What a flat, aromatic protein face asks of an antibody

The target is a cold shock domain-containing protein from Bdellovibrionales bacterium, belonging to a family known for binding single-stranded nucleic acids. The site sets a mixed chemical problem. Aromatic side chains Y10, Y15, F17 and Y27 lie exposed beside P25 and P59, while K7, R41 and R57 bring positive charge and Q12 and Q13 add polar edges. A binder has to cover greasy rings without ignoring the charges around them.

Target sequence: MALGRVKCFYSQQGYGFIEQNDGRPVYFHYTAWSEGGIPDRSIEGVDVDFDLLETSRGPEATNIRPLGRSGP

The starting binder is an antibody Fv. Residues carry the prefix H: or L: for its heavy or light chain, and are numbered sequentially along each chain; residues without a prefix belong to the target.

Starting design, both chains: VH: QVQLQQPGAELVRPGASVKLSCKASGYTSDISFMNWFKQRPDQGLEWIGRILPYFGETHYNQKFKDKAILTVDRSSSTAYMQLSSLTSEDSAVYYCTRDKDEDIDTGILAYWGQGTSVTVSS VL: DVVMTQTPLSLPVSLGDQASISCRSSQTRLNINGKIYVHWYLQKPGQSPKLLIYKDSNRASGVPDRFSGSGSGTDFTLKISRVEAEDLGVYFCSQGTPTSSTFGGGTKLEIK

The predicted pose of the binder on its target:
């Protein structure tokens, strides 16, 4: 289990990136988002916990759970 | 302090190709799209397309799909746009741009290169 | 697709005048799942565009407070309270994300 904040969500593409405390980006597909449906850009800035997988294309987040909104 | 460095001018012949560069320095992000715009004299800005350096993923304005190819070299923080089959209508200034760091993918284009003036003439 | 219509196309002024530039979006707030924001840019002669106002009314870093932006519905306005020589150039409004960013046609602010 890892912690981070949603840095951006490209809603037309259905993916985004979580930034961890060290600034490392972690990719996620919207299906990893714990709530049903397709999220929109309102998830940007939300603090999350997630399961981190190391893949051949880099780190990827799964089982993403929002912890609350951390900025305006 | 993100800076986007573009060469100032390119003179090319009709029918040729040109590869324009945009070197990012200062603070760069592989997860933010680099955009490209065309501006002819006394005209507005036309969006050509964008590239995400993290994956090399590209999106094009349909008008430019057969004209422009976007690539990136992540190791040098340099984005490229190749324009092919050049005609006089391709004579323009071409800009690379990026979103504001705090507001990625919001359409707030805070960082602009100085532009490359492409002149297509015999 | 969104169309951004700027008026006027040319705005001749004397130094010290107040200037007002309008931008209208073809898209209404009721047709958007989220708030519409307009951004403003100044392109001085021989230079690239520079961000001036973002999200309707926020001034970018280093932009003097004589610049103000406002908007309601589909109508957006940039005002300059006292025009100075360094304010001359072409002003653009824009709306949307980079993939759907649409720029207005521009307004040239010039000396009478």
């Amino acid at each position: 289990m890892a912690l981070g904040r949603v840095k951006c969500f490209y809603s037309q593409q259905g993916y985004g990136f979580i930034e961890q405390n060290d600034g490392r980006p972690v990719y996620f597909h919207y299906t990893a988002w714990s709530e049903g449906g397709i999220p929109d850009r309102s998830i940007e800035g939300v603090d999350v916990d997630f399961d981190l997988l190391e893949t051949s294309r880099g780190p990827e987040a799964t089982n993403i759970r929002p912890l609350g909104r951390s900025g305006p | 302090q993100v800076q986007l460095q573009q060469p100032g001018a390119e003179l090319v012949r009709p029918g040729a190709s040109v590869k324009l560069s945009c070197k990012a320095s200062g603070y760069t992000s592989d997860i933010s799209f680099m955009n490209w715009f065309k501006q002819r004299p006394d005209q507005g800005l036309e969006w050509i397309g964008r590239i995400l350096p993290y994956f090399g993923e590209t999106h094009y304005n349909q008008k430019f799909k057969d004209k422009a190819i976007l690539t990136v070299d992540r190791s040098s923080s340099t984005a490229y746009m190749q324009l092919s089959s050049l005609t006089s209508e391709d004579s323009a200034v071409y800009y690379c741009t990026r979103d504001k760091d705090e507001d990625i993918d919001t359409g707030i284009l805070a960082y602009w290169g100085q532009g490359t003036s492409v002149t297509v003439s015999s | 697709d969104v169309v951004m219509t700027q008026t006027p196309l040319s705005l001749p002024v004397s130094l010290g005048d107040q200037a007002s530039i309008s931008c209208r979006s073809s898209q209404t707030r009721l047709n958007i799942n989220g708030k519409i924001y307009v951004h403003w840019y100044l392109q001085k002669p021989g230079q690239s565009p520079k961000l001036l106002i973002y999200k309707d009314s926020n001034r970018a870093s280093g932009v003097p407070d004589r610049f103000s932006g406002s908007g309601s519905g589909t109508d957006f306005t940039l005002k300059i309270s006292r025009v100075e020589a360094e304010d001359l150039g072409v002003y653009f409004c824009s709306q949307g994300t980079p993939t759907s960013s649409t720029f207005g046609g521009g307004t040239k602010l010039e000396i009478k």

In the starting model the heavy chain makes the main contacts. H:I31, H:F33, H:L52, H:Y54 and H:F55 lie against the greasy surface, H:E57 hydrogen-bonds to Y15, and the third loop reaches K7, C8, Y10 and R41. Every structure here, and every gain, loss or neutral result, is a computational estimate and not a laboratory measurement.

Each variant below is compared with the template, meaning the best design so far.

1. What happens when three contact residues change together: F to T at position H:33, F to L at position H:55 and D to S at position H:105? The trio is predicted to destabilize the complex severely, so the template stays as it was. Originally H:F33 covers Y10, H:F55 covers Y27 and R57, and H:D105 touches Y10 while its backbone hydrogen-bonds to R41. The variant has no reliable modelled pose, so its new contacts cannot be read. Losing an aromatic ring and a negative charge at once may be too much, but the three effects can't be separated.

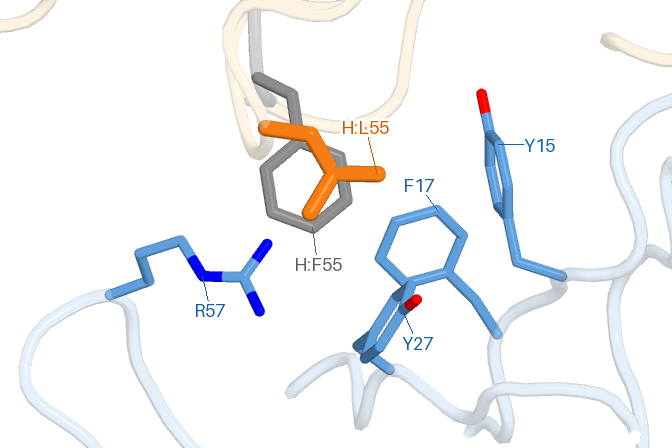
F to L at position H:55, with the old side chain in gray, the new one in orange and target residues Y15, F17, Y27 and R57 in blue. Here and below, any dashes link polar atoms that lie close in one sampled model; only those that persist from model to model count as bonds in the text.

2. Can the second heavy-chain loop use a wider ring and a shorter acid? This variant combines Y to W at position H:54 and E to D at position H:57 with S to H at position H:32 in the first loop. Predicted affinity increases clearly, and all three changes enter the template. H:Y54 touched only F17; H:W54 also covers P25, Y27 and P59. H:D57 merely grazes Y15, where H:E57 had a hydrogen bond, and H:H32 adds only a light touch on K7. The larger aromatic surface of W is a plausible source of the gain, though the three changes were not tested apart.

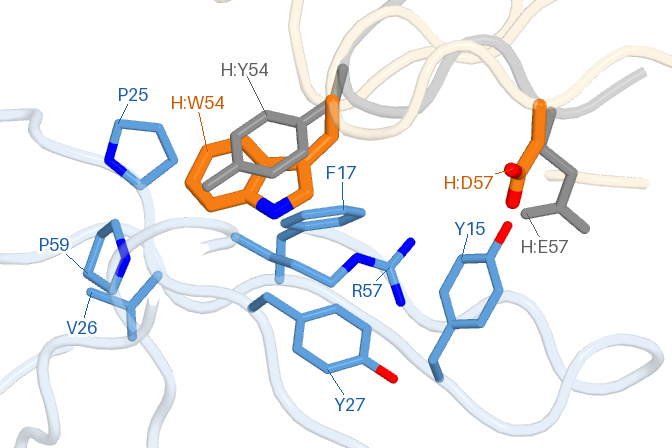
Y to W at position H:54 and E to D at position H:57, beside target residues Y15, F17, P25, V26, Y27, R57 and P59.

3. Does the middle of that loop accept a charge? Here L to E at position H:52 comes with F to L at position H:55. The modelled interface deteriorates badly, and neither change is kept. Yet the contacts look much the same: H:E52 still lies against Y15 and F17, and H:L55 reaches Y15 as well as Y27 and R57. Only H:T28 loses its contact with P25. One likely reason is that a negative charge is poorly suited to sitting against aromatic rings, a cost that a list of contacts doesn't show.

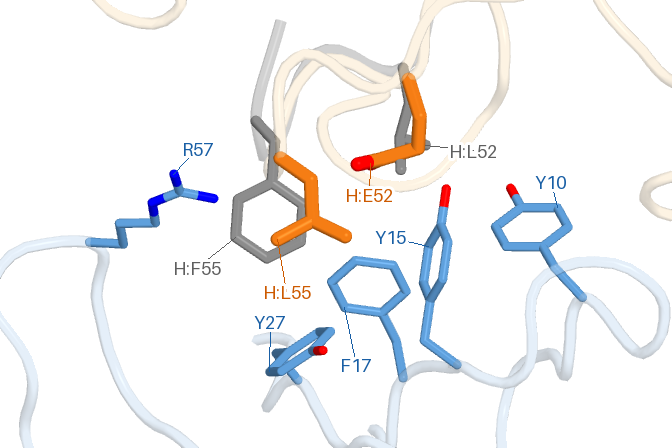
F to L at position H:55 and L to E at position H:52, beside target residues Y10, Y15, F17, Y27 and R57.

4. Would more aromatic bulk help elsewhere? The variant pairs F to W at position H:33 with R to Y at position H:50. It is predicted to weaken binding greatly, and the template is unchanged. H:W33 still covers Y10, as H:F33 did, while H:Y50 loses the slight touch that H:R50 had on Q13. The neighbours suffer more: H:L52 comes off F17, H:I104 off C8 and H:D105 off Y10, though H:D105 gains a hydrogen bond to S11. The added bulk may push these neighbours out of place.

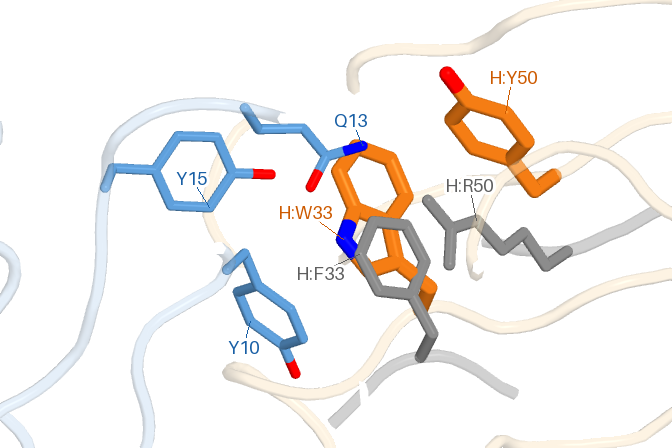
F to W at position H:33 and R to Y at position H:50, beside target residues Y10, Q13 and Y15.

5. How much does the greasy patch depend on the first loop? T to G at position H:28 and I to K at position H:31 are joined by L to I at position H:52 in the second loop. Together they are predicted to be very harmful, and none is adopted. In the template H:I31 sits against K7, C8, F17 and P25 and its backbone bonds to Y10; H:T28 touches P25, and H:L52 covers Y15 and F17. No dependable pose emerges for the variant. Placing a positive charge at H:31, among greasy residues and close to K7, is a reasonable suspect, but not an isolated one.

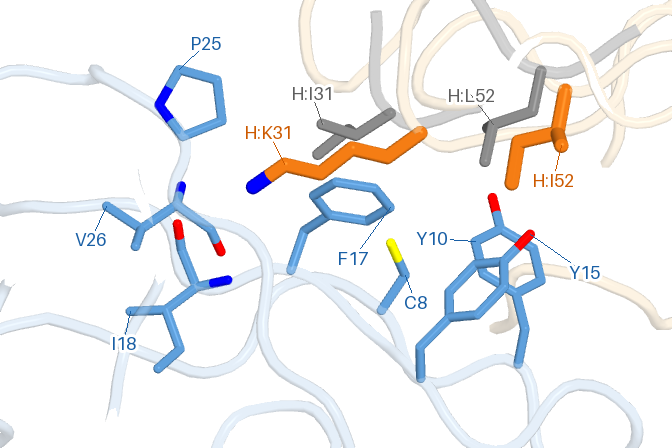
I to K at position H:31 and L to I at position H:52, laid onto the template's pose beside target residues C8, Y10, Y15, F17, I18, P25 and V26.

6. What if the wide ring at H:54 is cut back to almost nothing? W to A at position H:54 is paired with T to Y at position L:97 in the third light-chain loop. The complex is predicted to be strongly destabilized, and the template keeps both original residues. H:W54 had covered F17, P25, Y27 and P59, whereas L:T97 only brushed Q12. The variant's pose is too uncertain to interpret. Alanine is far too small to cover that surface, which probably accounts for much of the loss, although L:Y97 may contribute.

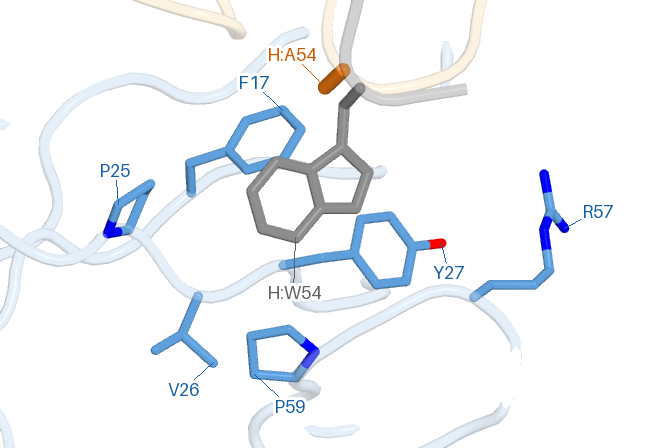
W to A at position H:54, laid onto the template's pose beside target residues F17, P25, V26, Y27, R57 and P59.

7. Do residues with hardly any contact matter? In the third heavy-chain loop, E to Y at position H:102 is combined with D to R at position H:103. The pair is predicted to weaken binding severely and goes no further. Beforehand, H:E102 only grazed E44 and H:D103 had no steady contact, so the contacts don't explain the size of the drop, and the variant yields no trustworthy pose. The swap does remove two negative charges from a loop that reaches R41, which may be part of the answer.

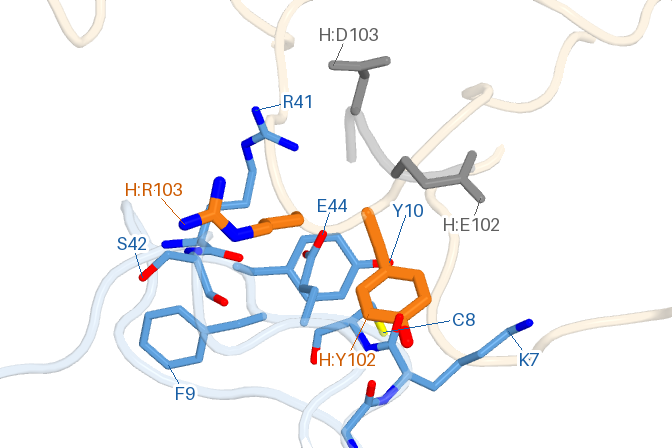
E to Y at position H:102 and D to R at position H:103, laid onto the template's pose beside target residues V6, K7, C8, F9, Y10, R41, S42 and E44.

8. If K7 is positive, could a negative charge at H:31 suit it? This variant has I to E at position H:31, F to N at position H:33 and I to V at position H:104. Predicted affinity decreases sharply, leaving the template intact. The three original residues cover a connected stretch: H:I31 on K7, C8, F17 and P25, H:F33 on Y10, and H:I104 on C8 and Y10. No convincing pose replaces it. Any attraction to K7 evidently doesn't rescue the set, perhaps because E and N are too polar for this greasy surface.

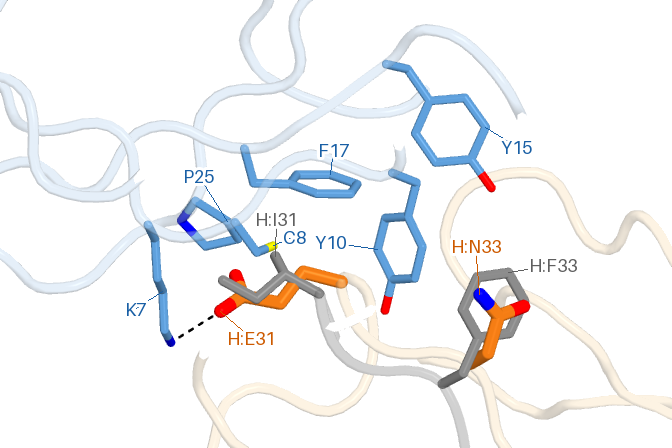
I to E at position H:31 and F to N at position H:33, beside target residues K7, C8, Y10, Y15, F17 and P25.

9. Can a compact, branched side chain replace the ring at H:55? F to I at position H:55 is tested with S to N at position L:101. The modelled interface improves clearly, and both changes join the template. H:I55 keeps the contacts with Y27 and R57 and adds Y15. Elsewhere H:I104 gains K7, while H:T28 loses P25. L:101 has no steady target contact before or after, so the benefit more likely comes from H:55, where a smaller greasy side chain may fit closer to the surface.

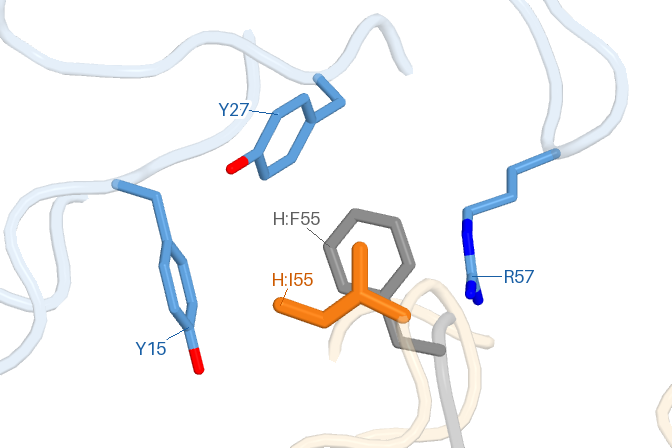
F to I at position H:55, beside target residues Y15, Y27 and R57.

10. Does shortening an acid at the edge make a difference? E to D at position H:102 accompanies R to S at position L:29 in the first light-chain loop. The pair is predicted to be harmless, with essentially no change, so the template carries on without it. Neither position has a steady target contact in either version. The model does lose the contact of H:I104 with K7 and the backbone hydrogen bond from H:D105 to R41, apparently at little cost. E and D carry the same charge, which fits the neutral result.

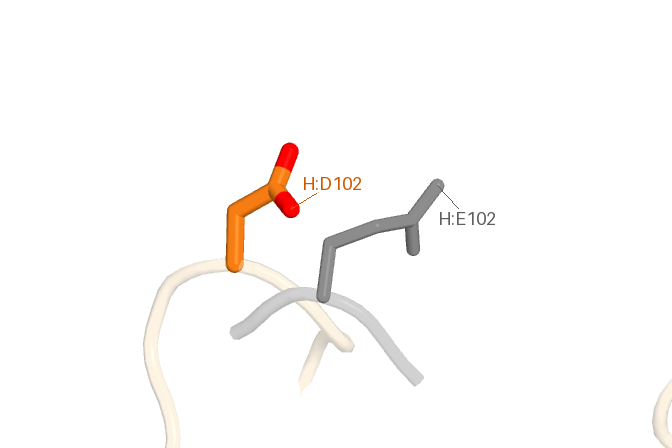
E to D at position H:102, where no target residue is close enough to be drawn.

11. Is any aromatic ring good enough at H:54? W to F at position H:54 comes with I to V at position L:32. The change is predicted to destabilize the complex, plainly though not drastically, and W stays. H:W54 now covers F17, P25, Y27, R57, G58 and P59; H:F54 holds F17, P25, Y27 and G58 but gives up R57 and P59. The backbone bond from H:D105 to R41 also disappears. L:32 touches nothing steadily in either version, so the smaller ring is the likelier cause.

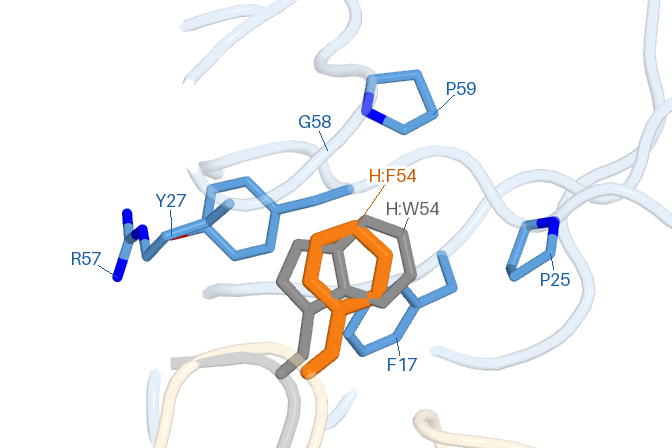
W to F at position H:54, beside target residues F17, P25, Y27, R57, G58 and P59.

12. Can changes outside the main contacts still count? K to S at position H:100 is combined with P to T at position L:98. The pair is predicted to strengthen binding clearly, and both changes are carried forward. The contacts offer little explanation: H:100 has no steady target contact before or after, and L:T98 only skims Q12. Removing a positive charge from the loop that approaches K7 and R41 could ease repulsion, but that is an inference, and the two contributions remain unseparated.

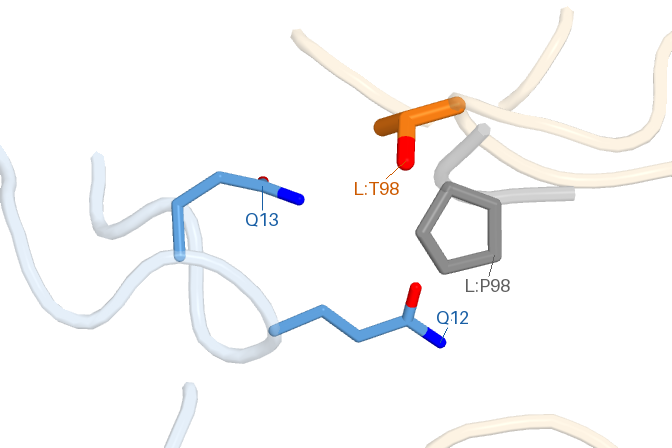
P to T at position L:98, beside target residues Q12 and Q13.

13. Does H:D105 need its charge, or only its shape? D to N at position H:105 tests this alongside T to G at position L:99. Predicted affinity decreases plainly, and the template keeps D and T. Remarkably, the listed contacts are identical: H:N105 still lies against Y10 and its backbone still bonds to R41, while L:99 brushes Q12 either way. What N lacks is the negative charge, which may be favorable near R41, although L:G99 could share the blame.

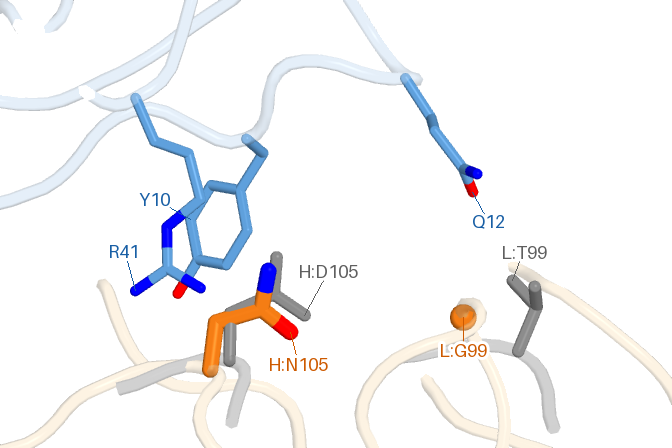
D to N at position H:105 and T to G at position L:99, beside target residues Y10, Q12 and R41.

14. If a negative charge is a poor partner for Y15 and F17, is a positive one better? L to K at position H:52 is tried with T to I at position L:98. The result is predicted to be strongly harmful, and the template is retained. H:L52 had covered both rings, and L:T98 had only grazed Q12. The variant gives no pose firm enough to read. A charged side chain probably pays too much to sit on this greasy surface, but L:I98 changed as well.

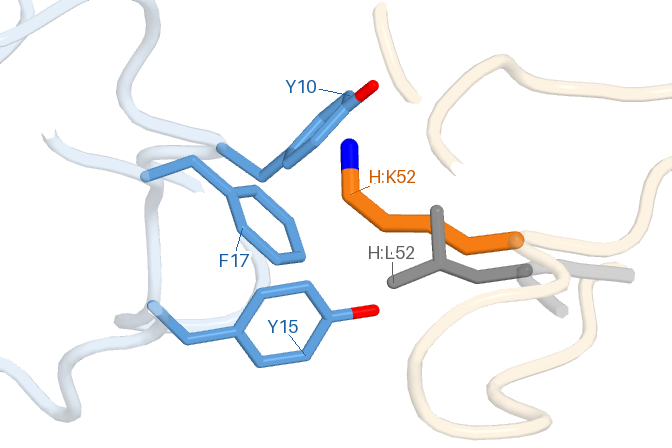
L to K at position H:52, laid onto the template's pose beside target residues Y10, Y15 and F17.

15. Are small changes in shape tolerated? The variant has I to V at position H:31, I back to F at position H:55, and D to E at position H:101. The modelled interface deteriorates severely, so all three are left out. H:V31 still meets F17 and P25, adds K7 and keeps its backbone bond to Y10, and H:F55 touches the same residues as H:I55. Losses fall nearby: H:D57 from Y15, H:I104 from K7, and the backbone bond of H:D105 to R41. New hydrogen bonds, from the backbone of H:E102 to R41 and from L:T98 to Q12, don't compensate. The contacts give no clear reason for so large a drop.

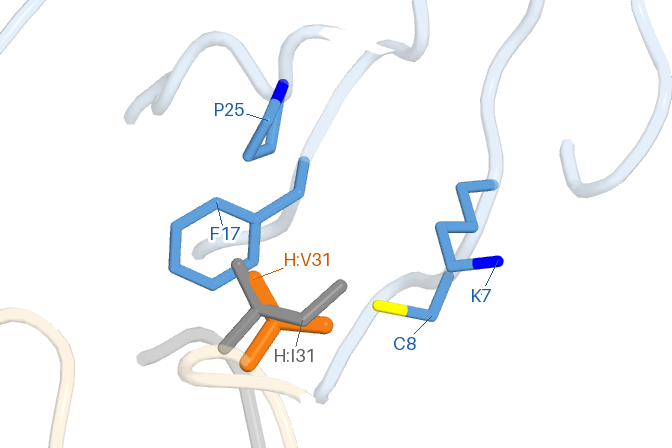
I to V at position H:31, beside target residues K7, C8, F17 and P25.

16. Can trimming three side chains make room for better polar contacts? L to V at position H:52, H to S at position H:59 and T to S at position L:99 change together. The trio is predicted to weaken binding greatly, and the template stands. H:V52 only skims Y15 and F17, and H:S59 loses Q13. H:W54 also leaves P25, and H:I104 leaves K7. In return, H:D105 forms a salt bridge with R41 in place of its backbone bond, L:S99 bonds to Q12, and L:T98 bonds to Q12 and Q13. The shorter V probably covers the rings less well, and the polar gains don't make up for the whole set.

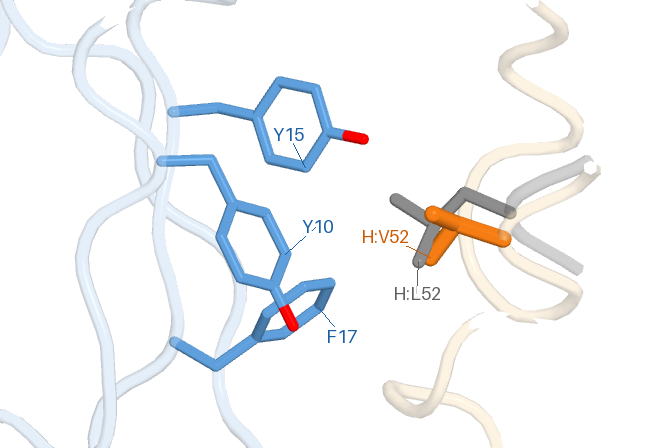
L to V at position H:52, beside target residues Y10, Y15 and F17.

The best design overall is therefore the template that emerged from the twelfth variant. It differs from the start by H:H32, H:W54, H:I55, H:D57, H:S100, L:T98 and L:N101, and it is predicted to bind far better than the starting design.

Final design, both chains: VH: QVQLQQPGAELVRPGASVKLSCKASGYTSDIHFMNWFKQRPDQGLEWIGRILPWIGDTHYNQKFKDKAILTVDRSSSTAYMQLSSLTSEDSAVYYCTRDSDEDIDTGILAYWGQGTSVTVSS VL: DVVMTQTPLSLPVSLGDQASISCRSSQTRLNINGKIYVHWYLQKPGQSPKLLIYKDSNRASGVPDRFSGSGSGTDFTLKISRVEAEDLGVYFCSQGTTTSNTFGGGTKLEIK

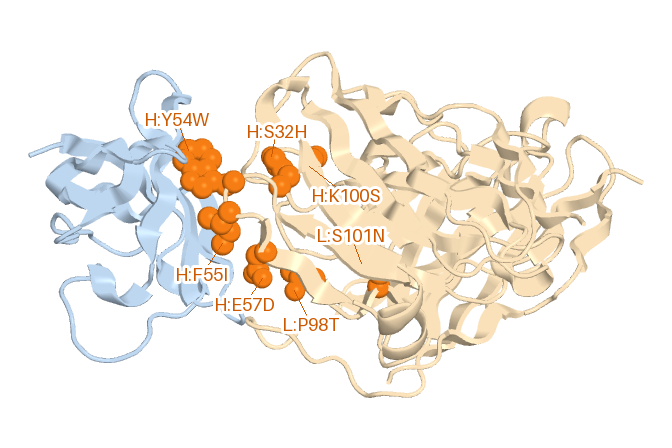
The whole final complex, with the target in pale blue, the binder in pale orange and the side chains that differ from the start as orange spheres.

What does this target want from a binder? The predictions favor a greasy heavy-chain surface with a few well-placed polar groups. At H:54 they favor W, whose broad ring spans F17, P25, Y27 and the R57 to P59 stretch; F is predicted to be weaker, and A, tested with a light-chain change, much weaker. At H:52 they favor L against Y15 and F17. E, K, I and V all appear in variants predicted to be much worse, though never alone. At H:55, I looks better than F, while L was tested only beside other disruptive changes.

In the first loop, I at H:31 and F at H:33 are the safest choices. Charged K or E at H:31, and T, W or N at H:33, all occur in strongly weakened combinations. H:I104 adds greasy contact with K7, C8 and Y10.

Around the edges, D at H:105 suits the neighborhood of R41, and D at H:57 can hydrogen-bond to Y15. H at H:59 covers Q13. The acidic character of H:102 and H:103 seems worth keeping, even without strong contacts. The light chain plays a lighter part, mostly near Q12.

The main things to avoid are charges set against the aromatic patch, small side chains where broad cover is needed, and extra bulk at H:33. Because most changes came in groups, these are preferences to test one at a time, not settled rules.